# Substitutions in a minibinder against a bacterial ABM domain-containing protein

The target was a bacterial ABM domain-containing protein.

Target sequence: MSGISKTVVSLQPGKMEEVTKFIDTQAHLVTELEGIIGFAVAVTGTDEVTIIGVYENTKSAEAASATVQKVFSEMAPLMAAPPDRGVYSGVWFGK

Starting binder sequence: RRIRWVNEILELSPDQLREGIERTTNPEARAAAEAVLAEDPDGPYLLVAIDNPGSLADYFPIR

Backbone model:
Amino acid sequence: MSGISKTVVSLQPGKMEEVTKFIDTQAHLVTELEGIIGFAVAVTGTDEVTIIGVYENTKSAEAASATVQKVFSEMAPLMAAPPDRGVYSGVWFGK
Amino acid sequence: RRIRWVNEILELSPDQLREGIERTTNPEARAAAEAVLAEDPDGPYLLVAIDNPGSLADYFPIR
Repeated sequence: MSGISKTVVSLQPGKMEEVTKFIDTQAHLVTELEGIIGFAVAVTGTDEVTIIGVYENTKSAEAASATVQKVFSEMAPLMAAPPDRGVYSGVWFGK
Repeated sequence: RRIRWVNEILELSPDQLREGIERTTNPEARAAAEAVLAEDPDGPYLLVAIDNPGSLADYFPIR
């Protein structure tokens, strides 16, 4: 059973490349967040990305909120609105 | 570790998750979904494909 965080991030126009580069610098979070399994990104709109965190359970995903919010505050100048983060039960498939 | 890419995100209701459990031919997908439903019967649920060129329908067919 997995906990999944879904964070929808609205970007300032033209900031997609900068944001994806910043997110790429955060790969170390996979070793720093308790219970985290993986960290993945989707481009879900012209100026929108969605960040998926996969955790061992929903408690771990909920516990990561403070650290994740601090990371998002560092990219605040690139965003058009506050990040919209939610935690869900779910299943992931990957290889 | 580099950042992985999401191929597909589906948000499911409990009824949709049950439908996928009935339809899937993948025993690992069925078992994982059954476990999720047992622990959280109200949902909603996310199904996510990460670094996978296939579709979620290949693992969990719902329509």

All structures and effects on binding were computed by a predictive model rather than measured.

(1) Changing leucine 46 to alanine in the binder's second strand was predicted to be deleterious. Leu46 had rested against target Ile4, Lys6 and Tyr88. Alanine kept the backbone hydrogen bonds to target Ser89 and Val91 but no longer reached Lys6, and new contacts at nearby binder positions apparently did not make up for the smaller hydrophobic side chain. The starting design remained the incumbent.

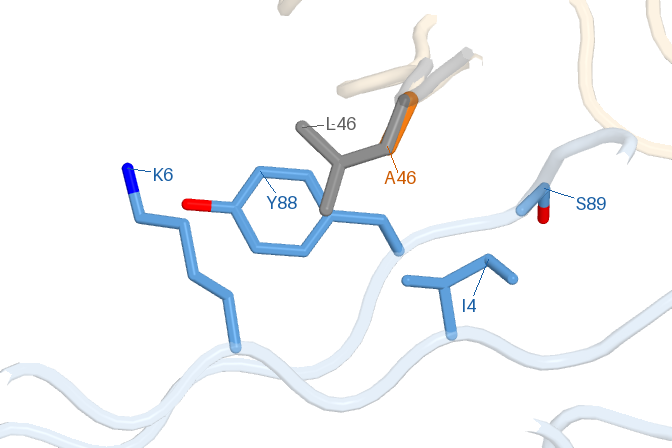
Leucine 46 to alanine, with the old side chain gray, the new one orange and target Ile4, Lys6, Tyr88 and Ser89 blue. Only one of the repeated predictions is pictured each time, with dashes for its possible hydrogen bonds; the text goes by what most predictions agree on, which may be fewer bonds.

(2) Two binder loop substitutions, arginine 4 to phenylalanine and aspartate 51 to tyrosine, were together expected to hurt binding. Arg4 had formed backbone hydrogen bonds with target Phe39 and Val41, whereas Asp51 had no stable contact. The variant could not be placed reliably on the target, leaving the responsible substitution unknown.

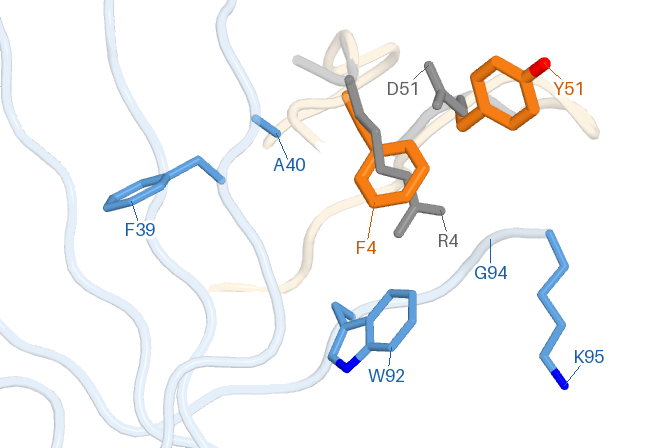
Arginine 4 to phenylalanine and aspartate 51 to tyrosine, with target Phe39, Ala40, Trp92, Gly94 and Lys95.

(3) With isoleucine 50 to alanine, predicted affinity decreased. Ile50, in the binder's second strand, had contacted target Ala40 and paired its backbone with target Phe93. The variant's binding position was uncertain, which suggested that the branched side chain helped anchor this end of the strand.

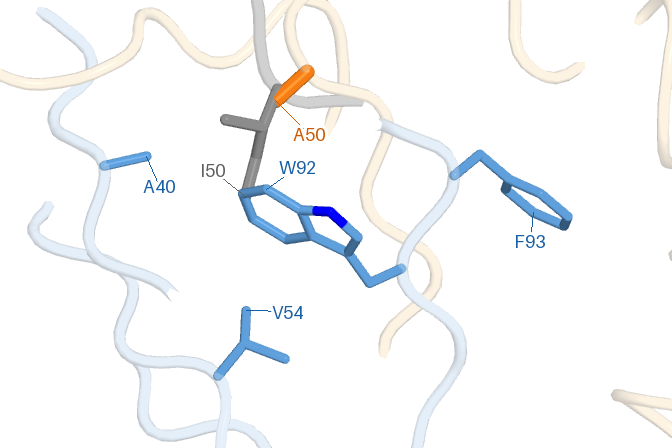
Isoleucine 50 to alanine, with target Ala40, Val54, Trp92 and Phe93.

(4) Glutamate 11 to alanine, in the binder's first strand, was predicted to be neutral and was not retained. Glu11 had only grazed target Lys6 and Tyr88, so alanine, which made no lasting contact, probably gave up little.

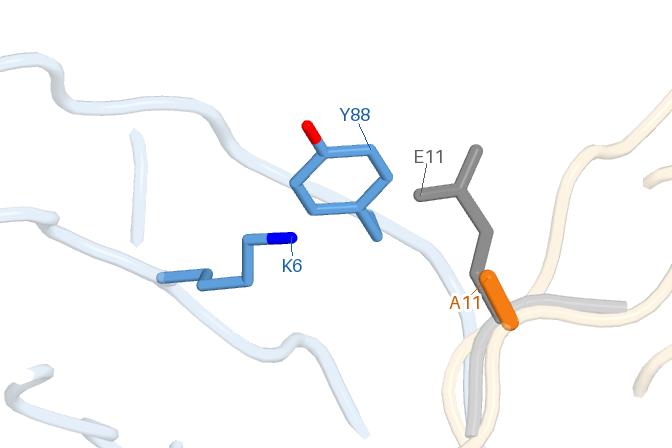
Glutamate 11 to alanine, with target Lys6 and Tyr88.

(5) Changing alanine 49 to leucine in the binder's second strand was predicted to be beneficial. Ala49 had scarcely reached target Phe93, whereas leucine lay against it, and binder Val48 gained contact with target Trp92. Better hydrophobic coverage of the aromatic ring was a likely explanation. This variant became the incumbent.

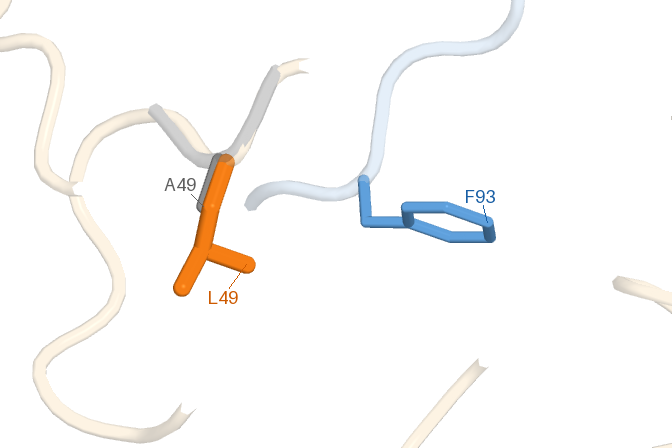
Alanine 49 to leucine, with target Phe93.

(6) Combining valine 6 to leucine with proline 44 to phenylalanine, both in binder loops, left predicted affinity about the same. Leu6 preserved valine's contacts with target Ala40, Val41, Ala42 and Ile52, while Phe44 only brushed target Tyr88, on which proline had rested. Elsewhere, gains that included a salt bridge from binder Glu11 to target Lys6 may have offset the separation of binder Ile9 from target Ile52. Neither substitution was kept.

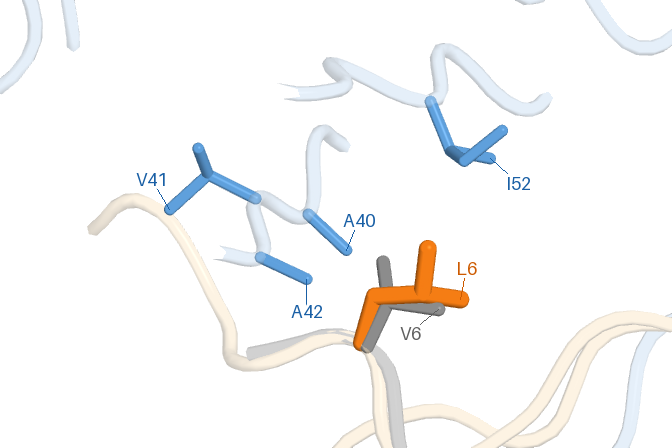
Valine 6 to leucine, with target Ala40, Val41, Ala42 and Ile52.

(7) Alanine 32 to isoleucine, paired with aspartate 40 to tyrosine, was predicted to be strongly deleterious. Ile32, in the binder's second helix, still met target Val91. Tyr40, in the following loop, still met target Ser89 but lacked aspartate's hydrogen bond to it. That loss or crowding by the larger side chains may have contributed, but the substitutions were not tested separately.

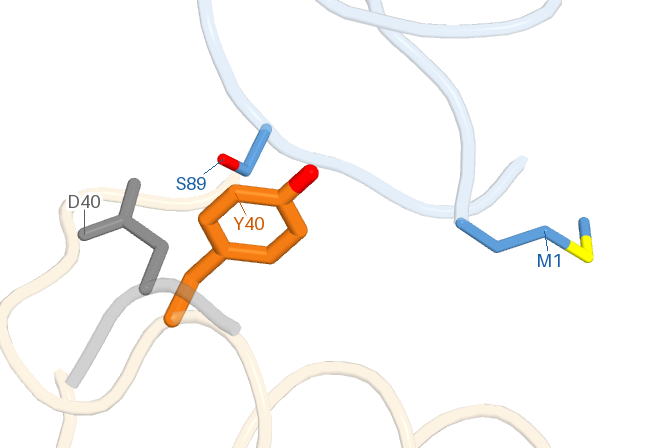
Aspartate 40 to tyrosine, with target Met1 and Ser89.

(8) In a binder loop, glycine 54 to aspartate was expected to help binding. Gly54 had no consistent partner, whereas Asp54 formed a salt bridge with target Lys95. Binder Ile50 and Asn52 also gained hydrogen bonds to the backbone of target Lys95 and Phe93, respectively. Securing the target's C-terminal end appeared to outweigh some lost packing against its Trp92 and Phe93. The variant, which also carried Leu49, became the incumbent.

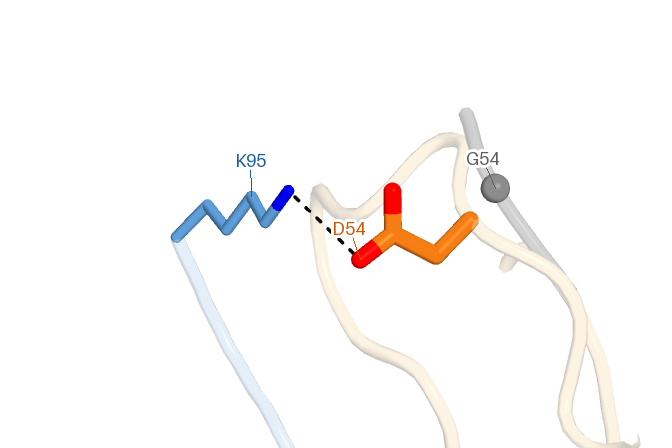
Glycine 54 to aspartate, with target Lys95.

(9) Glutamate 11 to methionine was expected to make little difference. Methionine settled against target Tyr88, which glutamate had only skimmed. Together with the alanine result, this suggested that binder position 11 was tolerant, and the incumbent was unchanged.

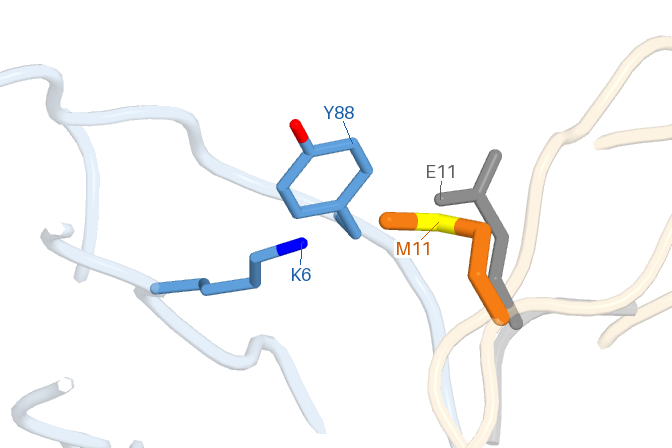
Glutamate 11 to methionine, with target Lys6 and Tyr88.

(10) With alanine 33 to arginine in the binder's second helix, predicted affinity decreased sharply. Ala33 had lightly touched target Val91. Arginine found no stable partner, and binder Ala29 lost contact with target Phe93, although binder Glu11 gained a salt bridge to target Lys6. A long, charged side chain probably disturbed the seating of the helix on this hydrophobic surface.

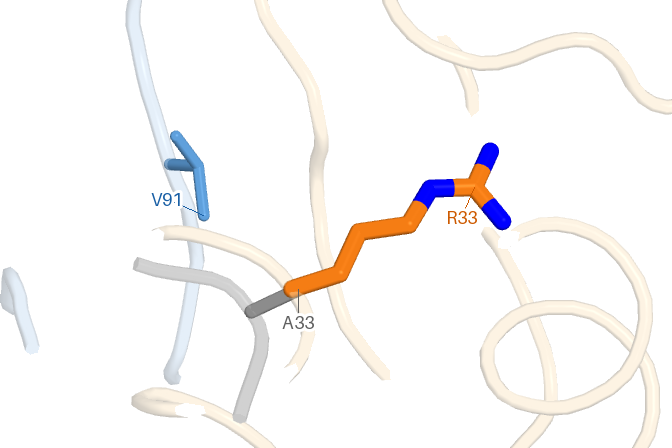
Alanine 33 to arginine, with target Val91.

(11) Tryptophan 5 to arginine and valine 36 to alanine were jointly predicted to be beneficial. In the binder's N-terminal loop, Trp5 had lain against target Val41, which Arg5 only grazed. In the second helix, Ala36 kept valine's contact with target Met1 but not with Ser89. Binder Glu11 formed a salt bridge with target Lys6, binder Ala35 reached Met1, and binder Val48 exchanged target Ile4 for Trp92, while binder Asp40 lost its hold on Ser89. These mixed changes did not clearly explain the gain, and neither substitution could be credited alone. Both entered the incumbent.

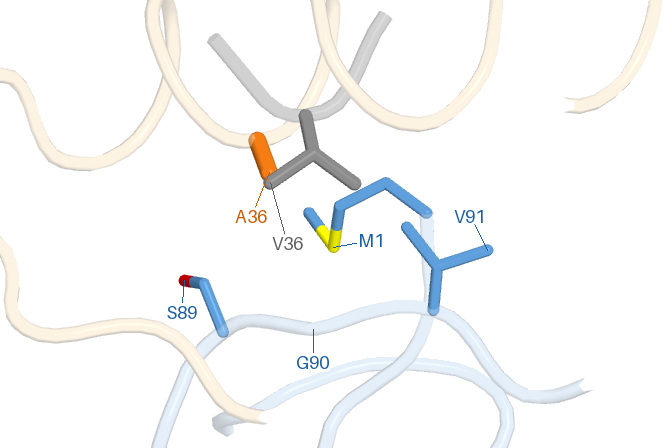
Valine 36 to alanine, with target Met1, Ser89, Gly90 and Val91.

(12) Leucine 47 to phenylalanine with valine 48 to phenylalanine, in the binder's second strand, was expected to hurt binding substantially. Phe47 engaged target Val91 and Phe93, where leucine had only brushed Val91, and Phe48 added target Ile4 and Val54 to valine's contacts. However, binder Ala32 parted from target Val91, and binder Ala35 and Ala36 from target Met1. The added bulk may have pushed the helix away.

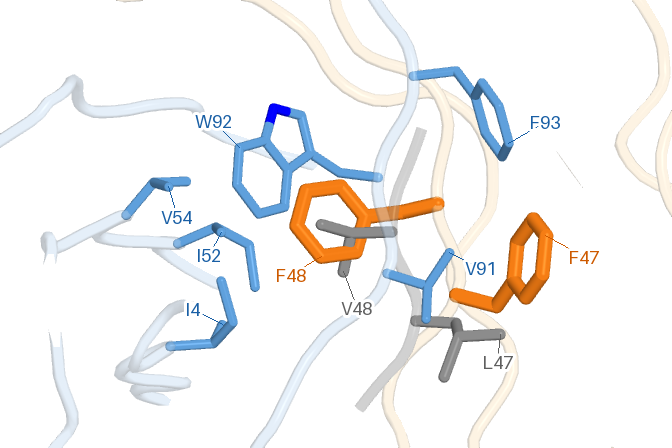
Leucine 47 to phenylalanine and valine 48 to phenylalanine, with target Ile4, Ile52, Val54, Val91, Trp92 and Phe93.

(13) Changing leucine 49 to glutamate caused a large decrease in predicted affinity. Glu49 kept little of leucine's contact with target Phe93, and among other shifts, binder Val48 lost target Trp92 and binder Ala36 lost target Met1. A carboxylate was presumably a poor partner for the nonpolar ring, consistent with the earlier preference for leucine over alanine.

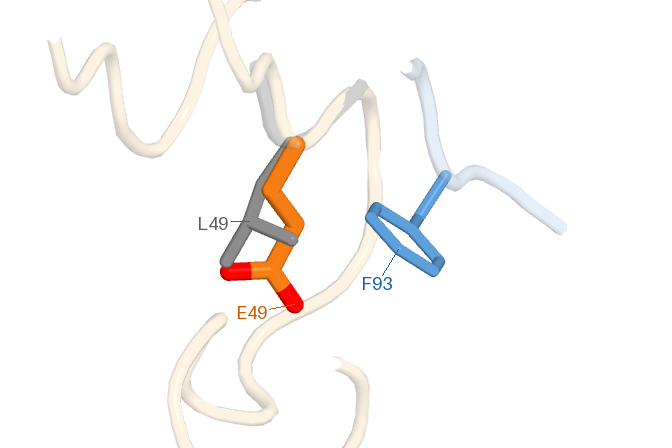
Leucine 49 to glutamate, with target Phe93.

(14) A variant carrying leucine 46 to arginine and leucine 49 to arginine was predicted to be highly deleterious. Binder Leu46 had covered target Ile4, Lys6 and Tyr88, and binder Leu49 had covered target Phe93. No dependable bound arrangement emerged for the variant. Placing charge on these largely nonpolar patches was a plausible cause, although the share of each substitution was unresolved.

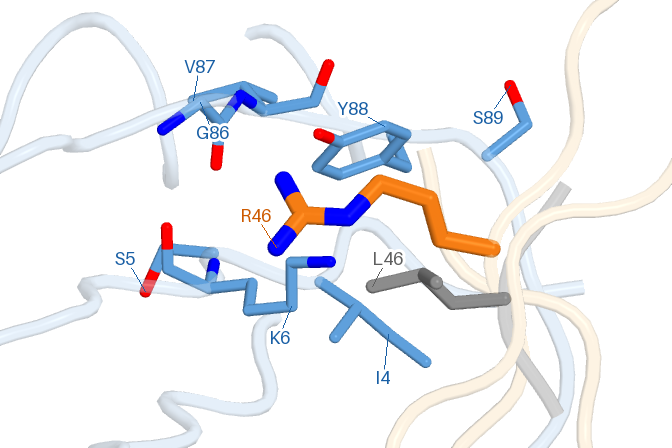
Leucine 46 to arginine, superimposed on the earlier design's pose, with target Ile4, Lys6, Tyr88, Ser89 and neighbouring residues.

(15) Alanine 36 to serine, in the binder's second helix, was predicted to be neutral and was not adopted. Alanine's contact with target Met1 gave way to glancing contacts with target Met1, Ser89, Gly90 and Val91. The site appeared to accept a small side chain, whether polar or not.

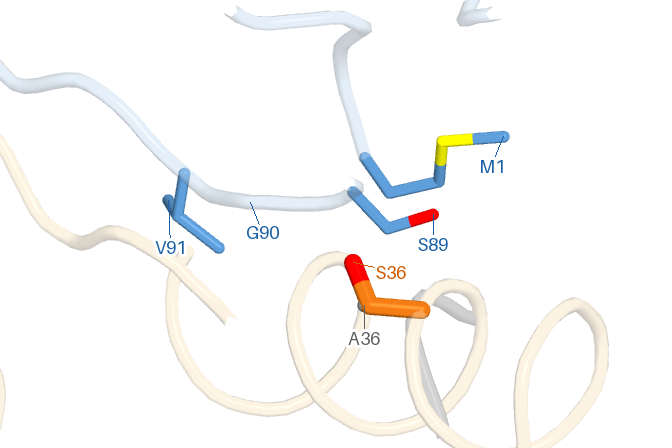
Alanine 36 to serine, with target Met1, Ser89, Gly90 and Val91.

(16) In a binder loop, asparagine 52 to glutamate was expected to hurt binding severely. Asn52 had hydrogen-bonded to the backbone of target Phe93, whereas Glu52 merely lay against target Gly94 and Lys95. Lys95 also lost its backbone hydrogen bond with binder Ile50 and its salt bridge with binder Asp54. Glutamate, longer and lacking asparagine's amide donor, probably could not support this polar network.

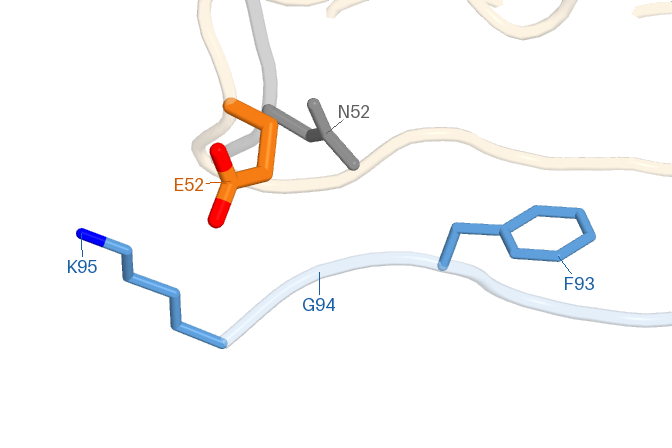
Asparagine 52 to glutamate, with target Phe93, Gly94 and Lys95.

The best design overall was variant 11, which carried tryptophan 5 to arginine, valine 36 to alanine, alanine 49 to leucine and glycine 54 to aspartate. It was predicted to bind far better than the starting design, and its interface was modelled with confidence.

Final binder sequence: RRIRRVNEILELSPDQLREGIERTTNPEARAAAEAALAEDPDGPYLLVLIDNPDSLADYFPIR

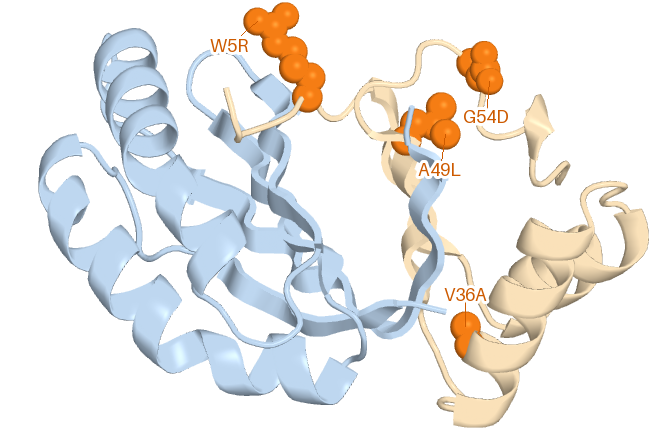
The final complex, with the target pale blue, the binder pale orange and the side chains that differ from the start as orange spheres.

The predictions favored a binder whose second strand paired with the target backbone from Ser89 to Lys95, while binder Arg4 and Val6 paired with target Phe39 and Val41. Aliphatic side chains suited the second strand: Leu46 against target Ile4, Lys6 and Tyr88, Val48 against target Ile52 and Trp92, Leu49 against target Phe93, and Ile50 against target Ala40 and Trp92. At the target's C-terminal end, the preference was for a hydrogen-bonding asparagine at binder position 52 and an aspartate at 54 facing target Lys95. Small residues at binder positions 32, 33 and 36 suited the helix face near target Val91 and Met1, while position 11 tolerated both replacements tried. The predictions argued against trimming binder Leu46 or Ile50 to alanine, introducing charge at 33, 49 or 52, and placing aromatic rings at both 47 and 48, where extra strand contacts came with the loss of helix contacts.